The target is a SPOR domain-containing protein from Desulfovibrio.

Target sequence: ASNARNAATPSAAQNQGQAPGATATQEQLYDYVFQAAAFKGEDDANRLRKRLEGRGLRTRLQKSGKVQLVMINLRGTERDADNLREELKRMKLGAPIQTSKKAVPGKSRKTAR

Starting minibinder sequence: NNMELSEEEFDRIMAMTLEEFDRFMDKVYEEAKKLSPDDRIAFLDKYHPAIYIMEQRRKREQQ

Modelled complex:
Amino acid sequence: ASNARNAATPSAAQNQGQAPGATATQEQLYDYVFQAAAFKGEDDANRLRKRLEGRGLRTRLQKSGKVQLVMINLRGTERDADNLREELKRMKLGAPIQTSKKAVPGKSRKTAR
Amino acid sequence: NNMELSEEEFDRIMAMTLEEFDRFMDKVYEEAKKLSPDDRIAFLDKYHPAIYIMEQRRKREQQ
Repeated sequence: ASNARNAATPSAAQNQGQAPGATATQEQLYDYVFQAAAFKGEDDANRLRKRLEGRGLRTRLQKSGKVQLVMINLRGTERDADNLREELKRMKLGAPIQTSKKAVPGKSRKTAR
Repeated sequence: NNMELSEEEFDRIMAMTLEEFDRFMDKVYEEAKKLSPDDRIAFLDKYHPAIYIMEQRRKREQQ
């Protein structure tokens, strides 16, 4: 059962940013922060960071107490965040913990090309 | 699910003090050392939600 991840997943940033249905031609962009993993040592954390950055993800290492956190910064739509979650699943990782979701003011990224 | 703790195991961990959790995780890391680096990452990841919660508790105690 995915009890632990469900219990830890409710970030304080949920809810107000929910997109309208898929009828919009422009999608709301958000700045997401995910915590992908936590390790005691930097070696494991950096190994994961290299794998994630090899997939084009922007990461950073953050020390927190006794652990090194692998953080992912994503500017994207909700669809992009869902794609990230599926990518991590394909890498045999559990769901990342969303620690922040903030709407990007104005529509700075457009898909009209 | 291979990537998750059972509900029972998670509840048991959540009942630990921070000192107990740290000792528990030391043992988890000793087991993880026996695995290849990639297997170790996947193995440790099932503890990620518990680690997150315990680190939040630690931060509150440092206030």

Every structure and binding effect here is predicted by computer rather than measured.

## Design 1

Q: Is predicted binding lower or higher after the binder replacement D22N?

A: Much lower than for the reference, the best design so far, which is still the starting binder. D22, in binder helix 2, forms a salt bridge with target K66. Asparagine lacks the charge for it, which may explain why no reliable binding mode emerges.

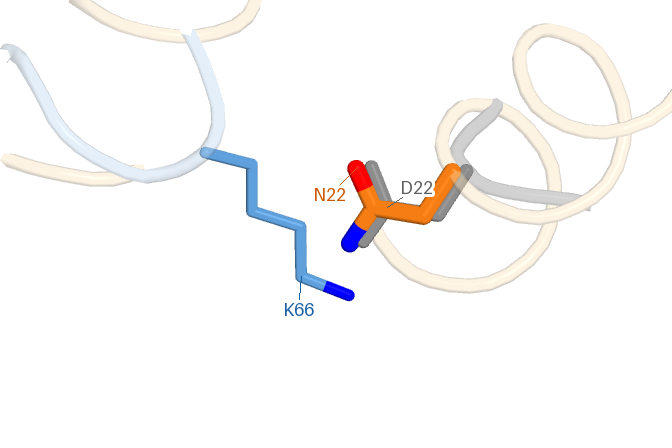
D22N near target K66, overlaid on the earlier design's pose, with the old side chain gray, the new one orange and target residues blue. The close-ups each come from a single predicted structure, whose polar contacts are dashed; a bond that most other predictions lack is treated as absent in the text.

## Design 2

Q: Do S6K and D38G render the binder less effective in the model?

A: Yes, far less effective. Binder loop residue S6 has no lasting target contact, and D38 in helix 3 only grazes target R47 and R51. The variant cannot be placed confidently. Glycine may loosen the helix and removes an acid near two arginines, but neither replacement is tested alone.

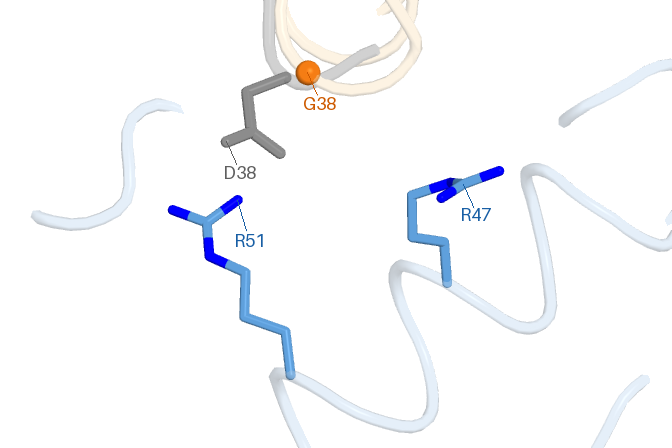
D38G beside target R47 and R51.

## Design 3

Q: Is E55M predicted to damage the interface?

A: Yes, binding likely suffers badly. E55 in binder helix 3 rests against target V67. Methionine could also pack on valine, yet its variant has no dependable pose, suggesting that glutamate's polar end matters.

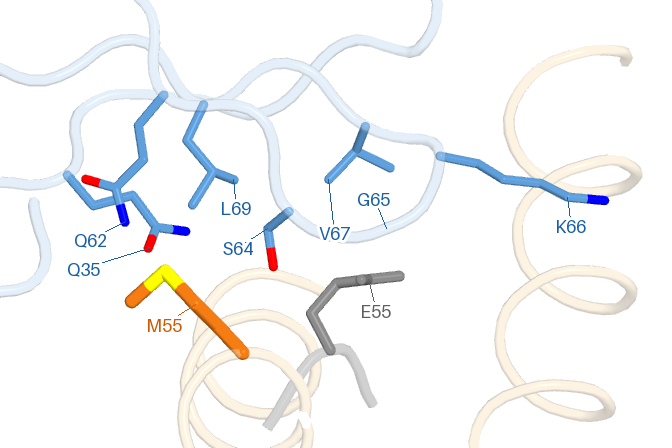
E55M near target S64, K66 and V67.

## Design 4

Q: Would the L5F variant be expected to outcompete the reference?

A: No, plausibly it would lose by a wide margin. Binder L5 sits in a loop without steady target contact, so contacts do not explain why phenylalanine leaves the pose uncertain.

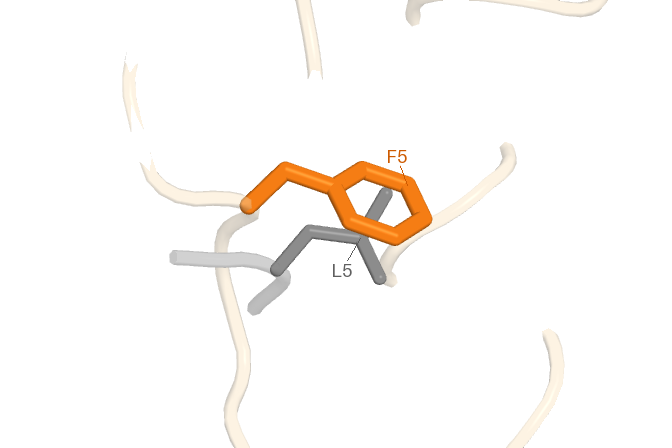
L5F, with no target residue close enough to draw.

## Design 5

Q: Do M25F and H48N weaken or strengthen the modelled grip?

A: They strengthen it greatly, and both enter the reference. In binder helix 2, M25 has no regular contact, whereas F25 packs against target K40 and V67. In helix 3, H48 hydrogen-bonds to target Q35 and the A36 backbone. N48 keeps those bonds and adds one to the Q35 backbone, though it packs less widely. An amide can both donate and accept hydrogen bonds, which suits an exposed strand edge.

Binder Y29 also gains a hydrogen bond to target D44, and binder Y52 reaches target Q35, while binder M3 and D22 lose packing contacts. The credit cannot be divided between the replacements.

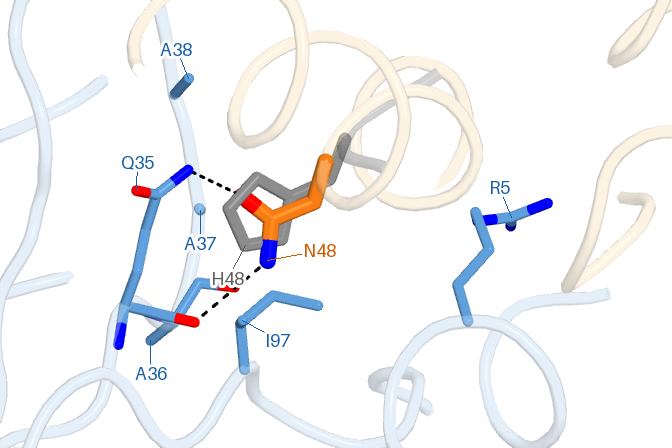
H48N beside target Q35, A36, A37, A38 and I97.

## Design 6

Q: Is computed binding lower or higher after Y29H and I41L?

A: Much lower. In binder helix 2, H29 still touches target K40 but loses tyrosine's packing on target F39 and its hydrogen bond to target D44. In helix 3, L41 keeps isoleucine's contacts with target F39 and L48 but misses R47. Either loss could contribute.

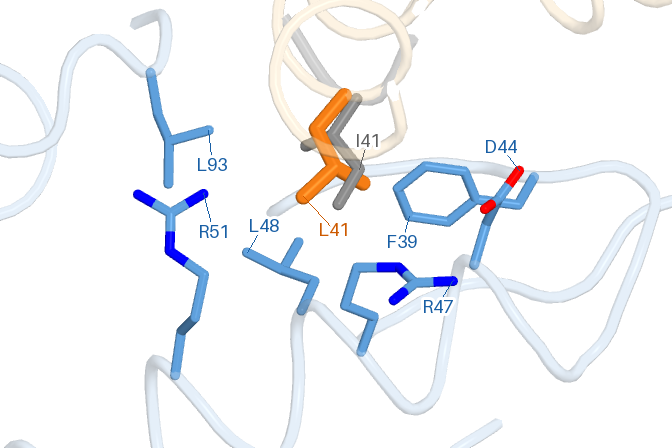
I41L among target F39, R47 and L48.

## Design 7

Q: Are Y29I and P49V predicted to make the binder less effective?

A: Yes, far less effective, with no convincing pose. Isoleucine cannot supply binder Y29's hydrogen bond to target D44, and valine replaces a helix 3 proline that lies against target I97. Removing proline may also reshape the helix, so the cause is unresolved.

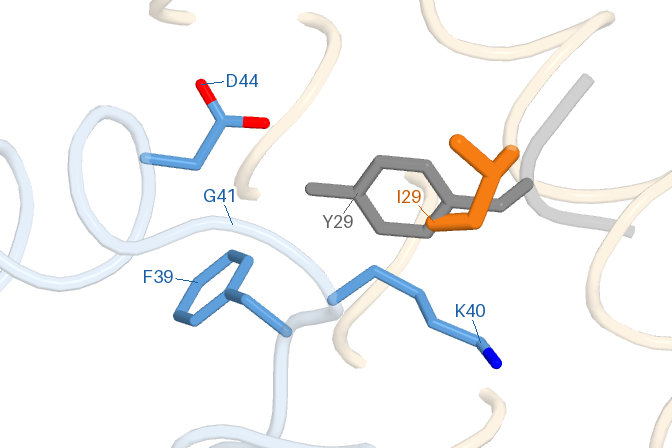
Y29I near target F39, K40 and D44.

## Design 8

Q: Do F10E and F25D damage the modelled interface?

A: Yes, binding likely suffers. Binder position 10, in helix 1, makes no steady target contact with either side chain. D25 trades phenylalanine's packing on target K40 and V67 for a salt bridge to K40, and binder Y29 loses touch with target F39. The charge pair may be a poor substitute for the ring, though F10E could also disturb the binder's fold.

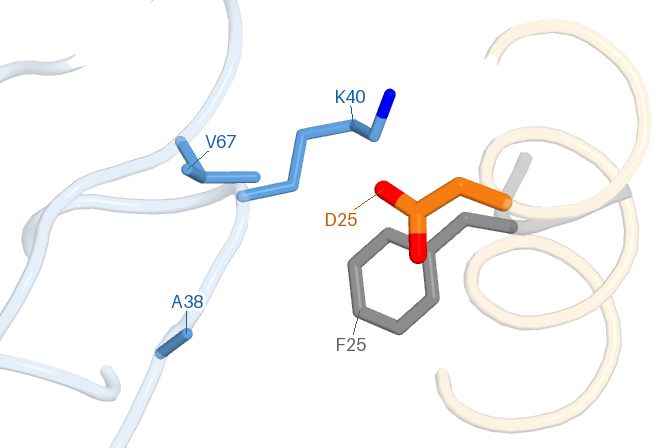
D25 from the F25D replacement near target A38, K40 and V67.

## Design 9

Q: Would the F25R, K46E variant be predicted to outcompete the reference?

A: No, plausibly it would lose heavily, and its placement is uncertain. Arginine removes the binder's ring from target V67 and puts positive charge near target K40, a possible source of repulsion. Binder K46 in helix 3 has no persistent target contact, but its charge reversal may also count.

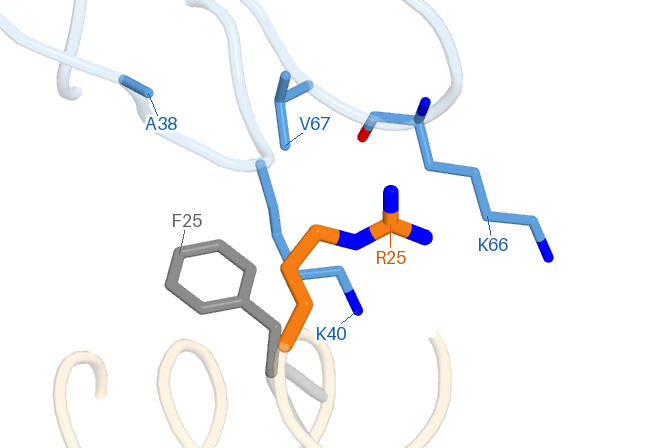
F25R near target K40, K66 and V67, overlaid on the earlier design's pose.

## Design 10

Q: Do E4S and R40H weaken or strengthen the predicted grip?

A: They weaken it sharply. Binder loop position 4 has no stable target contact before or after. In helix 3, R40 forms a salt bridge with target D44, whereas the shorter, mostly neutral histidine offers only packing and a hydrogen bond. Binder I41 also slips off target L48. The lost charge pair is a plausible cause.

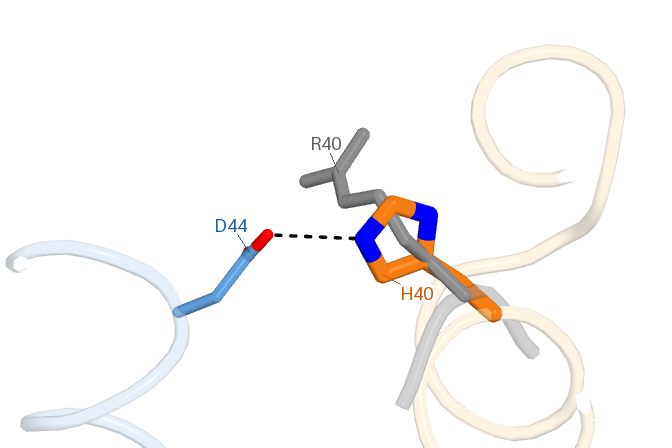
R40H beside target D44.

## Design 11

Q: Is modelled binding lower or higher after R40Q?

A: Much lower, and no trustworthy pose remains. Glutamine is polar but cannot form the salt bridge to target D44. This lone replacement supports a need for binder R40.

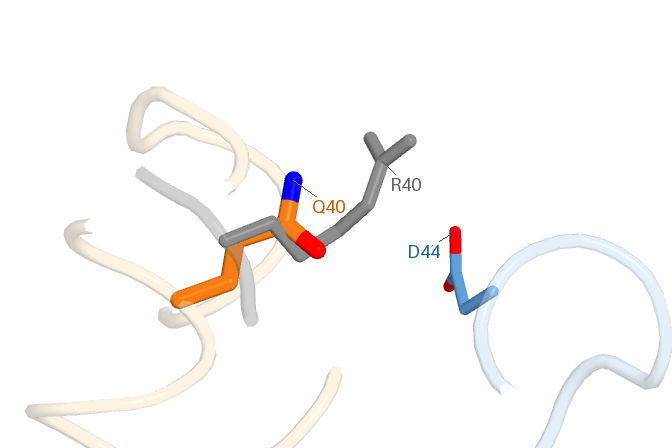
R40Q beside target D44.

## Design 12

Q: Do R40K and A50T render the binder less effective in the prediction?

A: Yes, far less effective. Lysine keeps the salt bridge to target D44, and binder position 50 in helix 3 remains without steady target contact. Yet the binder shifts: its I41 leaves target R47, and its N48 loses the A36 backbone bond and A37 packing on the target. Arginine's shape may matter beyond its charge, or threonine may disturb the helix.

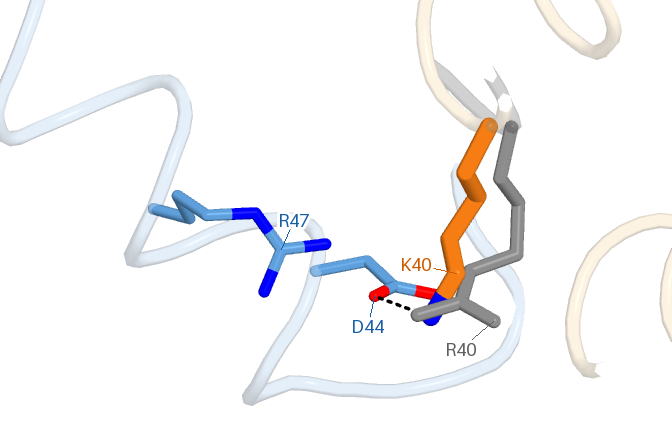
R40K near target D44 and R47.

## Design 13

Q: Does P37K damage the computed interface?

A: No, binding likely holds about level, and the reference keeps P37. Both side chains pack from binder helix 3 onto target R47. Lysine brings like charges together, and binder R40 loses its packing on target D44, but neither carries an evident net cost.

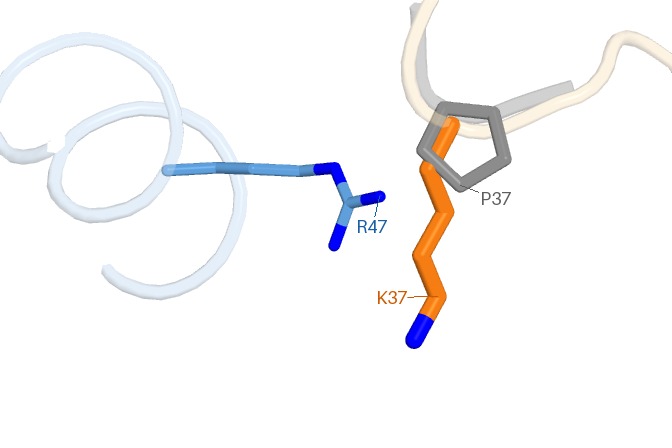
P37K beside target R47.

## Design 14

Q: Would the D22N, A42F variant be expected to outcompete the reference?

A: Yes, plausibly it would, and it becomes the reference. Binder position 22 now only brushes target K66, as either aspartate or asparagine. In helix 3, A42 makes no steady contact, while F42 packs against target R51, K92 and L93. Binder D38 also gains a salt bridge to target R51.

A ring suits leucine and the hydrocarbon stems of basic residues, so the added packing may explain the gain, but A42F is not tested alone. D22N's poor result in the starting binder, where D22 held a salt bridge, suggests that its effect depends on context.

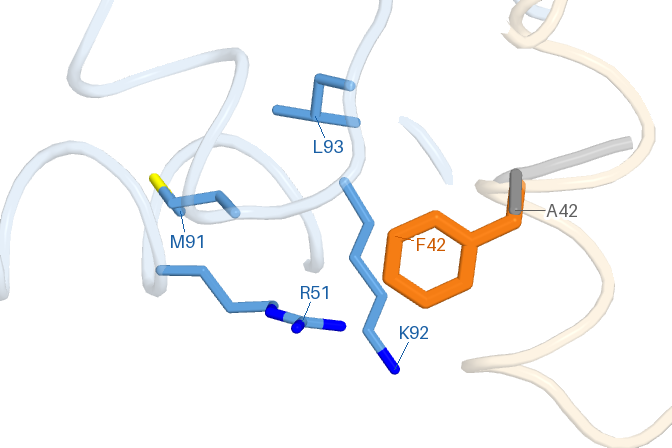
A42F near target R51, K92 and L93.

## Design 15

Q: Does Y29T weaken or strengthen the predicted grip?

A: It strengthens it, and T29 joins the reference. Threonine keeps the packing on target K40 but gives up the hydrogen bond to target D44, while binder F25 regains contact with target V67. The small polar side chain may let helix 2 settle better. Histidine and isoleucine fared poorly here, but each came with another replacement and an earlier reference.

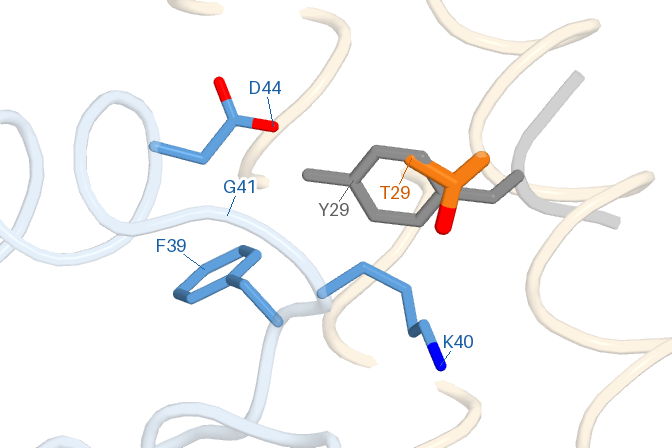
Y29T near target F39, K40 and D44.

## Design 16

Q: Is computed binding lower or higher after I41Y?

A: Much lower, with no well-defined binding mode. Binder I41 nestles among target F39, R47 and L48. Tyrosine is probably too bulky, and the earlier variant containing leucine also hints that this site is particular about shape.

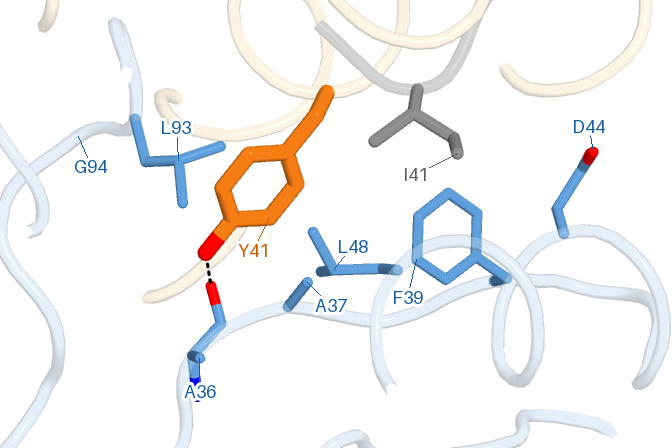
I41Y among target F39, D44, L48 and L93.

## Design 17

Q: Are P37L and Y52K expected to make the binder less effective?

A: Yes, far less effective, and the pose becomes unreliable. In binder helix 3, P37 touches target R47, and Y52 lies against target Q35 and I97. Since position 37 tolerated lysine, losing the aromatic ring is the likelier cause, though this is untested.

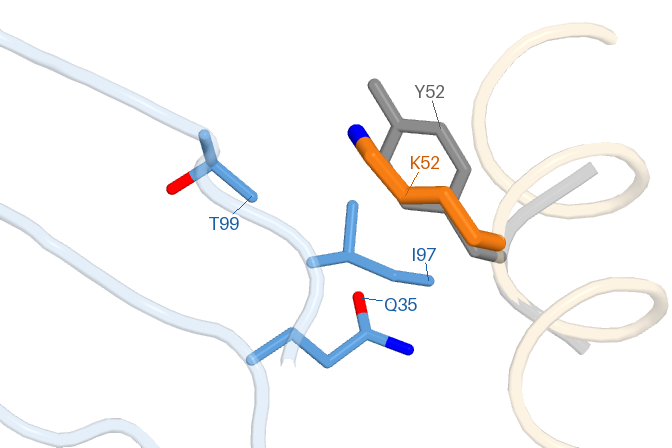
Y52K near target Q35, I97 and T99.

## What this target wants

The best design is design 15, carrying D22N, M25F, Y29T, A42F and H48N. It has a confidently modelled interface and is predicted to bind far better than the starting binder.

Final sequence: NNMELSEEEFDRIMAMTLEEFNRFFDKVTEEAKKLSPDDRIFFLDKYNPAIYIMEQRRKREQQ

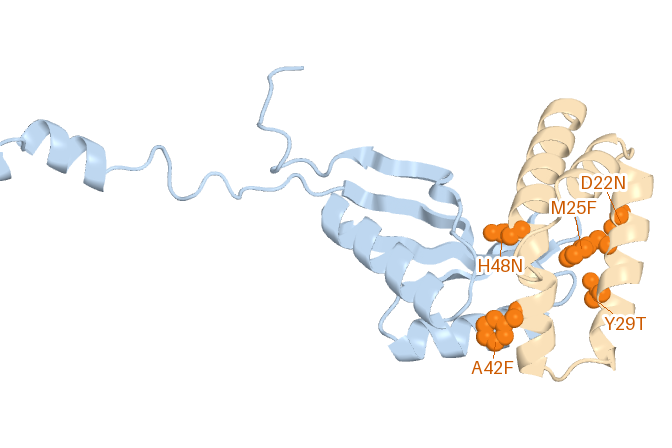
The final complex, with the target pale blue, the binder pale orange and the replaced side chains as orange spheres.

The predictions favor a binder whose helix 3 combines close packing with well-placed polar groups. Its I41 and L44 cover target F39, while aromatic F42 and Y52 lie against target K92 and L93, and Q35 and I97, respectively. Binder R40 pairs with target D44, and acidic binder D38 with target R47 and R51. The amide of binder N48 bonds to the target strand at Q35 and A36, binder D45 to the target G94 backbone, and binder E55 to target S64.

In helix 2, the models favor an aromatic ring at position 25, against target F39, K40 and V67, and threonine over tyrosine at 29. Binder N22 and D26 give target K40 a hydrogen bond and a salt bridge.

The predictions argue against replacing binder R40, enlarging I41 to tyrosine or putting methionine at 55. Less certainly, since these came in pairs, they disfavor a charge at binder position 25, glycine at 38 and lysine at 52. Positions without target contact also deserve care, as L5F shows.